# Nanobody variants against a bacterial DUF2442 domain-containing protein

The starting design was a 122-residue nanobody modelled against an acidic face of a bacterial DUF2442 domain-containing protein.

Starting design: AVQLQASGGGFVQPGGSLRLSCAASGFTSSIRFMGWFRQAPGKEREFVSAINWNSGTPYYADSVKGRFTISRDNSKNTVYLQMNSLRAEDTATYYCAASSRRFYIRERVEYWGQGTQVTVSS

Target: MYKIIDVKAADDYKLIVTFENGVIKEYDIKQKLNEWPFELLKNKAYFRAVKVDVGGYGISWNSDIDLSEYELWNNGKSISLA

Numbering is sequential along each chain and follows no antibody scheme. All structures and outcomes were predicted by computation, and none was checked by experiment.

The interface centred on target D66, a strand residue that took hydrogen bonds from N52, S55, T57 and Y59 of the binder's CDR2. CDR3's R102 formed salt bridges with target D53 and D66, while CDR1's R32 paired with target D64. Framework residues Y60, D62 and K65 extended the contact across target M1, E69 and Y70. Each step edited the incumbent, meaning the best design so far, and was compared with it.

## 1. N54R+T57S

In CDR2, N54 lay against target W36 and hydrogen-bonded to D64, while T57 bonded to target D66 and touched L67 and S68. The modelled interface improved, and the pair was carried forward. R54 made a salt bridge with D64, and S57 kept both the backbone and side-chain bonds to D66 while leaving L67 and S68. Either edit could have supplied the gain.

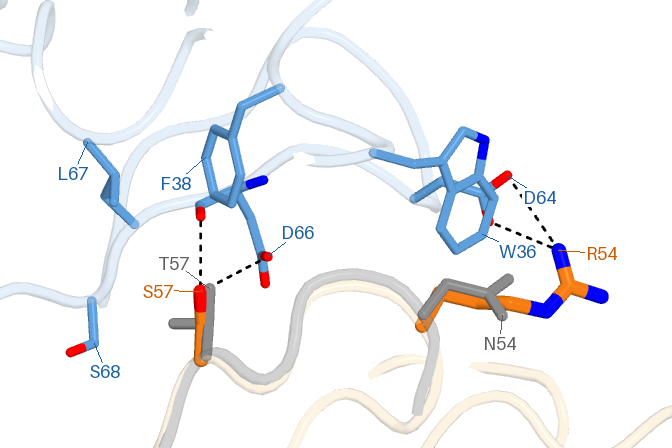
N54R+T57S near target W36, D64 and D66, with old side chains gray, new ones orange and target residues blue. Dashes in these pictures mark polar contacts in a single prediction; only those that persist from model to model count as bonds in the text.

## 2. N52Y+R102Y

Binder N52 hydrogen-bonded to target D66 and the S63 backbone, and R102 bridged target D53 and D66. The two tyrosines were predicted to be very harmful and were dropped. The variant had no reliable placement, so added bulk and lost charge remained only possible causes.

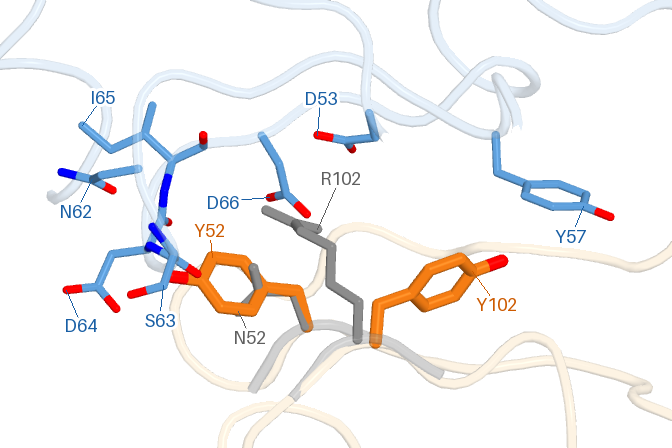
N52Y+R102Y laid onto the earlier design's pose, near target D53, S63 and D66.

## 3. Y104R

Y104 in CDR3 rested against target Y57. With arginine there, the modelled interaction got much weaker, and the incumbent stayed. No convincing binding geometry emerged. An aromatic ring may have suited this spot better than a flexible cation, despite the target's acidity.

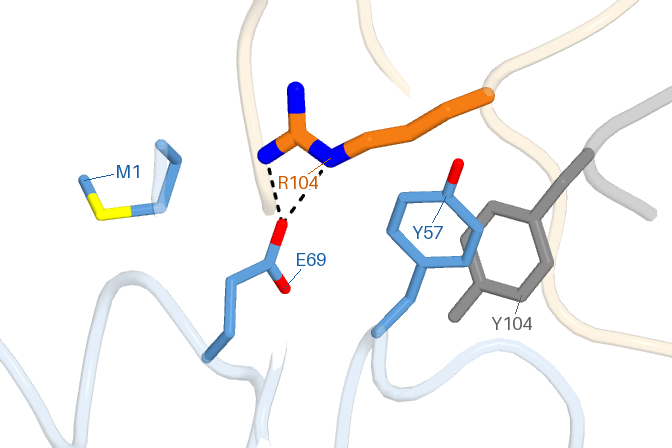
Y104R with target M1, Y57 and E69.

## 4. F33K+S57I

F33 in CDR1 only grazed target D66, whereas binder S57 hydrogen-bonded to it. The modelled interface deteriorated, and neither edit was kept. K33 gained a salt bridge with D66 and a bond to the target S63 backbone, while I57 traded its hydrogen bonds for packing against target F38, L67 and S68. Binder N52 also lost its bond to S63, and S55 its bond to D66. The disturbed network probably cost more than the new contacts returned.

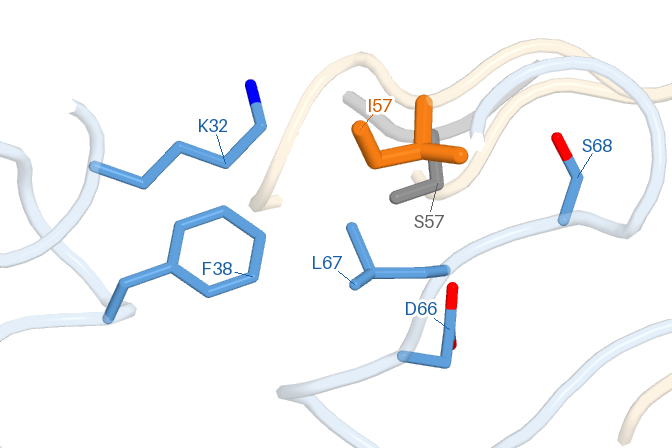
S57I with target F38, D66, L67 and S68.

## 5. F33S

Binder F33, at the fringe of target D66, was next changed alone. Serine was predicted to be helpful and joined the incumbent. It made no lasting target contact, so the contacts did not explain the gain, though removing a ring may have eased crowding.

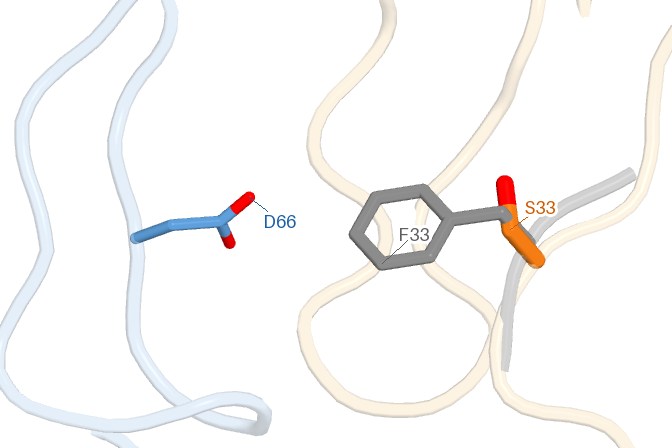
F33S beside target D66.

## 6. R102T+Y104V

In CDR3, R102 paired with target D53 and D66 and now hydrogen-bonded to S60, while Y104 leaned on target Y57. The modelled interaction became far weaker, and the edits were discarded. The binder could not be placed with confidence. Both replacements were shorter and plausibly fell short of the old partners, but their effects could not be separated.

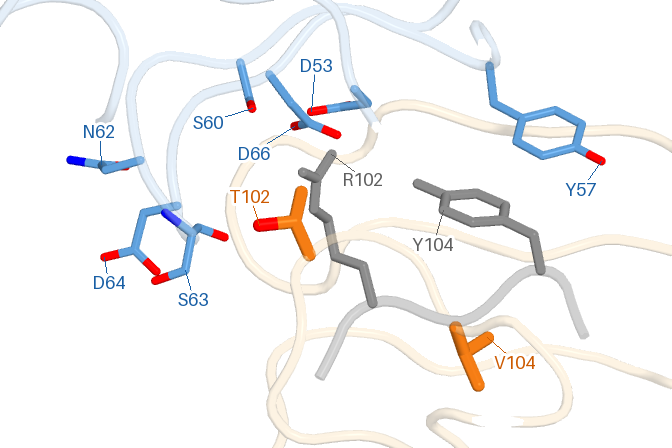
R102T+Y104V with target D53, Y57, S60 and D66.

## 7. Y59L

Y59 in CDR2 hydrogen-bonded to target D66 and lay against S68. Leucine was predicted to be very harmful, so tyrosine stayed. The pose became uncertain, possibly because leucine has no hydroxyl to offer the carboxylate.

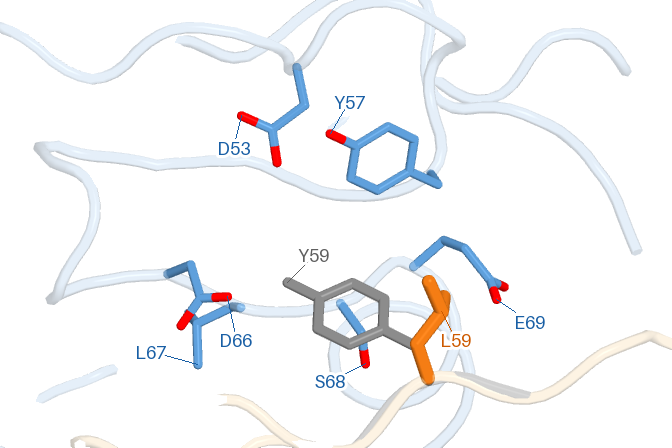
Y59L laid onto the earlier design's pose, near target Y57, D66 and S68.

## 8. Y59I

The same binder tyrosine, with its contacts to target D66 and S68, was replaced by isoleucine. The modelled interface deteriorated sharply, leaving the incumbent unchanged. Again no dependable pose was found. Two aliphatic shapes faring alike suggested a need for the hydroxyl, the ring or both.

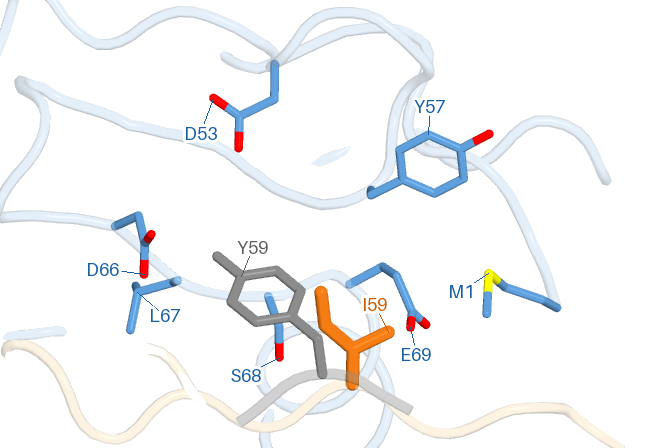
Y59I with target Y57, D66 and S68.

## 9. R106D

R106 in CDR3 had no persistent contact with the target. Reversing its charge made the modelled interaction stronger, and the edit was kept. D106 had no steady partner either, but other contacts shifted. Binder Y104 left target Y57 and hydrogen-bonded to D66, Y59 added packing against D66, and R102 moved its packing from D66 to target S63. The benefit was probably indirect, through a resettling of CDR3.

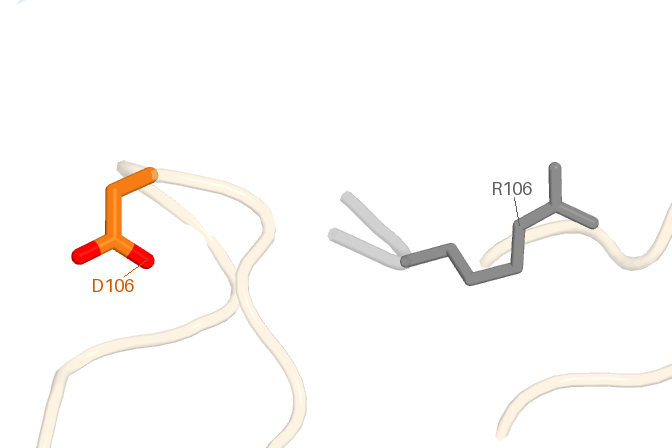
R106D, with the old binder laid onto the new pose and no target residue close enough to draw.

## 10. R54W

Binder R54 lay against target W36 and D64 and formed a salt bridge with the latter. Tryptophan was predicted to be harmful and was not adopted. It touched both residues but lost the salt bridge, suggesting that packing alone could not replace a polar link to D64.

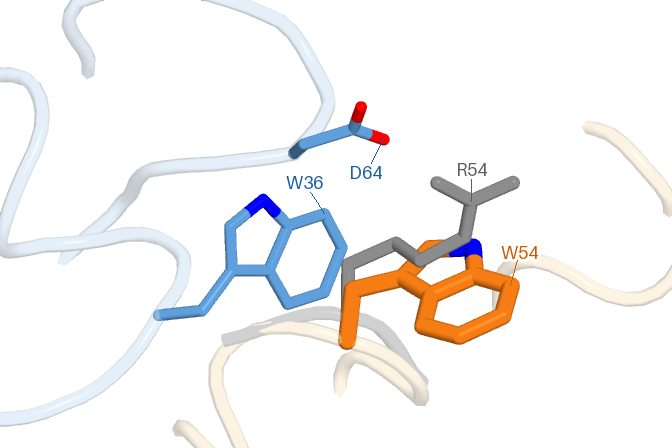
R54W with target W36 and D64.

## 11. S55R+R102K

Binder S55 touched target F38 and hydrogen-bonded to D66, while R102 bridged target D53 and D66 and touched S63. A large deterioration of the modelled interface followed, and the incumbent stood. With no trustworthy pose, the cause was unclear. Arginine may have crowded the serine's site, and lysine may have spanned the two aspartates poorly.

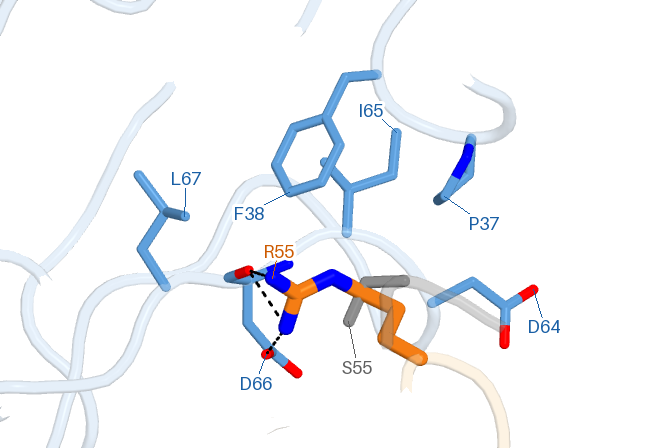
S55R with target P37, F38, D64 and D66.

## 12. I105N

I105 in CDR3 rested against target D53. The modelled interaction got weaker with asparagine, so isoleucine remained. N105 held no steady contact, and the shifts of step 9 were reversed, including binder Y104's bond to target D66. The hydrophobic side chain may have helped hold the loop in its favored arrangement.

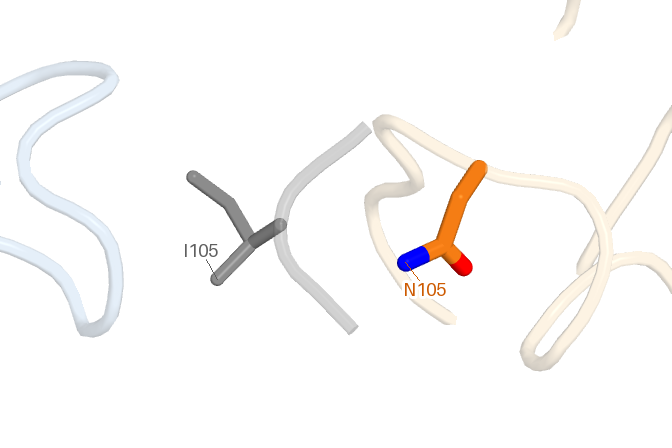
I105N, with the old binder laid onto the new pose and no target residue near enough to draw.

## 13. S57D

Binder S57 hydrogen-bonded to both the backbone and side chain of target D66. Aspartate was predicted to be very harmful and was rejected. Although it touched target L67 and bonded to the S68 backbone, it lost the bonds to D66 and put a negative charge near target D66 and E71. Repulsion likely compounded the loss of the hydroxyl.

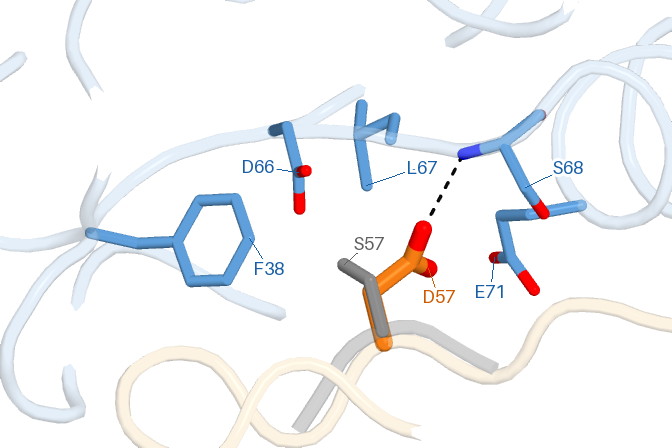
S57D with target D66, L67, S68 and E71.

## 14. S57Y+P58T

In CDR2, S57 bonded to target D66, and the backbone of P58 bonded to target S68. Changing both made the modelled interaction much weaker, and neither edit was retained. The binder's position was left unresolved. Tyrosine may have been too large to place its hydroxyl as serine did, and losing proline may have loosened the backbone.

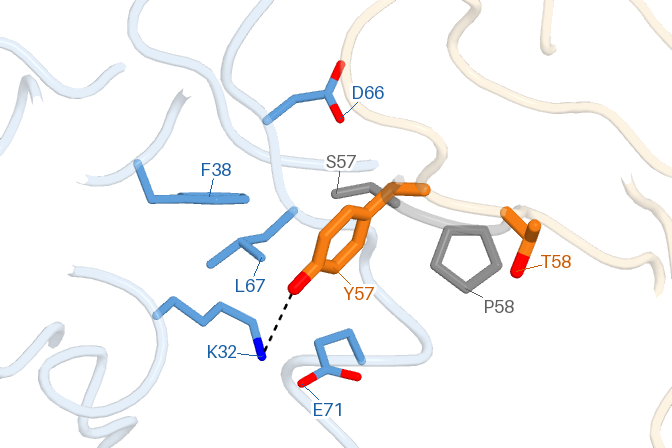
S57Y+P58T with target F38, D66, L67 and E71.

## 15. R102K

Binder R102, salt-bridged to target D53 and D66, was now changed to lysine alone. The modelled interface deteriorated, and arginine stayed. K102 kept the bridge to D66 and bonded to target S60 and the N62 backbone, but lost D53. Arginine's broad guanidinium group seemed better able to serve both carboxylates. The loss was smaller than in step 11, implying that S55R had added harm there.

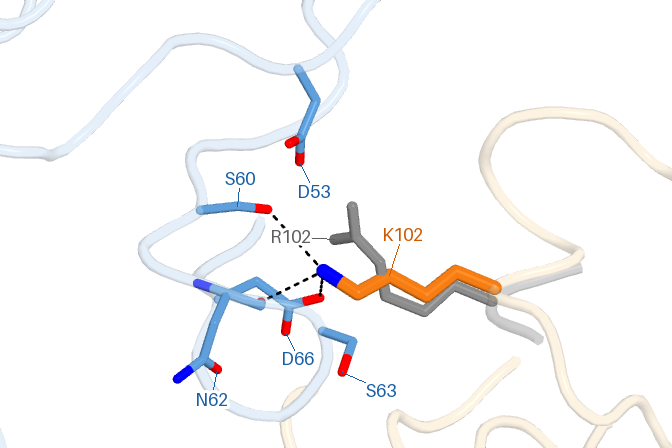
R102K with target D53, S60, N62 and D66.

## 16. W53R+R54N

In CDR2, W53 had no stable target contact, while R54 touched target W36 and paired with D64. Together the edits were predicted to be helpful, and they entered the incumbent. R53 found no steady partner, and N54 kept the packing with a hydrogen bond to D64 in place of the salt bridge. These contacts did not explain the gain, though the pair preserved the loop's charge while removing a bulky ring.

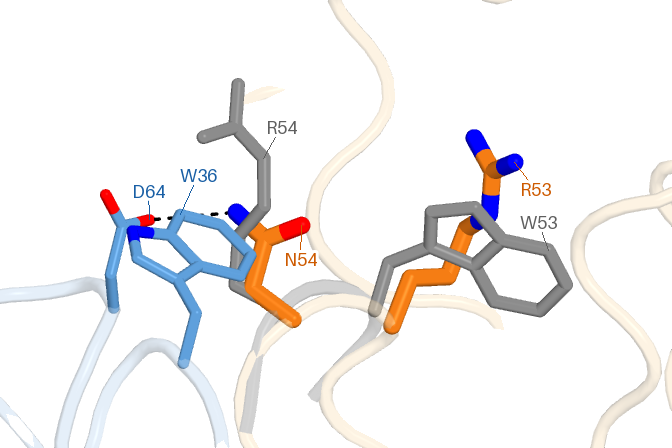
W53R+R54N with target W36 and D64.

## 17. S55K

Binder S55 sat against target F38 and hydrogen-bonded to D66. With lysine the modelled interaction got far weaker, and the edit was dropped. K55 gave up both contacts and lay against target E35. Binder N52 lost its bond to the target S63 backbone, and N54's bond moved from the side chain of target D64 to its backbone. The long side chain apparently could not fit the serine's site and unsettled its neighbours.

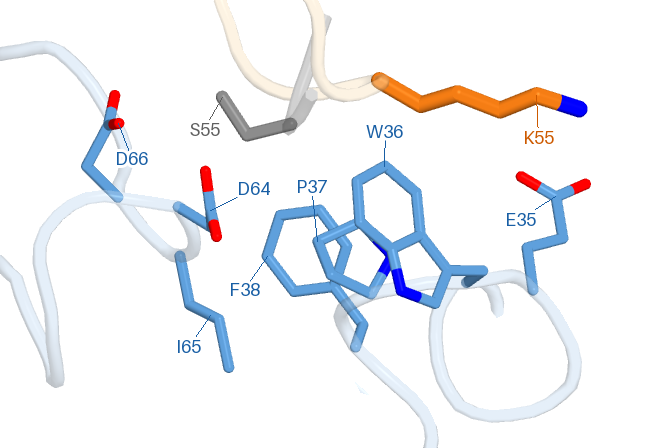
S55K with target E35, F38, D64 and D66.

## The best design and what the target wants

The best design came from step 16 and differed from the start by F33S+W53R+T57S+R106D. Its interface was confidently predicted and ranked far above that of the starting design.

Final design: AVQLQASGGGFVQPGGSLRLSCAASGFTSSIRSMGWFRQAPGKEREFVSAINRNSGSPYYADSVKGRFTISRDNSKNTVYLQMNSLRAEDTATYYCAASSRRFYIDERVEYWGQGTQVTVSS

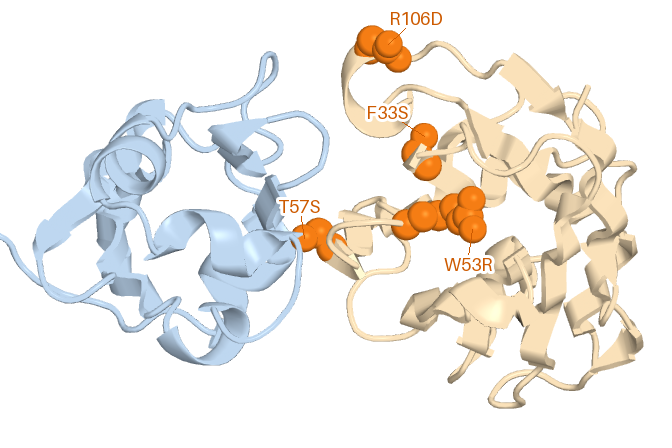
The whole final complex, with the target pale blue, the binder pale orange and side chains that differ from the start as orange spheres.

The predictions favor a binder that surrounds target D66 with hydrogen-bond donors: asparagine at 52, serines at 55 and 57, and tyrosines at 59 and 104. They favor arginine at 102 to span target D53 and D66, isoleucine at 105 beside D53, and a polar partner for target D64 at 54. Binder R32, Y60, D62 and K65 also contacted the target in the final model but were never varied.

The predictions disfavor long side chains at binder position 55, bulky or acidic ones at 57, and aliphatic ones at 59. Positive charge was no general answer to this acidic face, since S55K and Y104R were both predicted to be very harmful. The favored approach is to preserve the network around D66 and vary nearby binder positions with little direct contact, such as 33, 106 and possibly 53.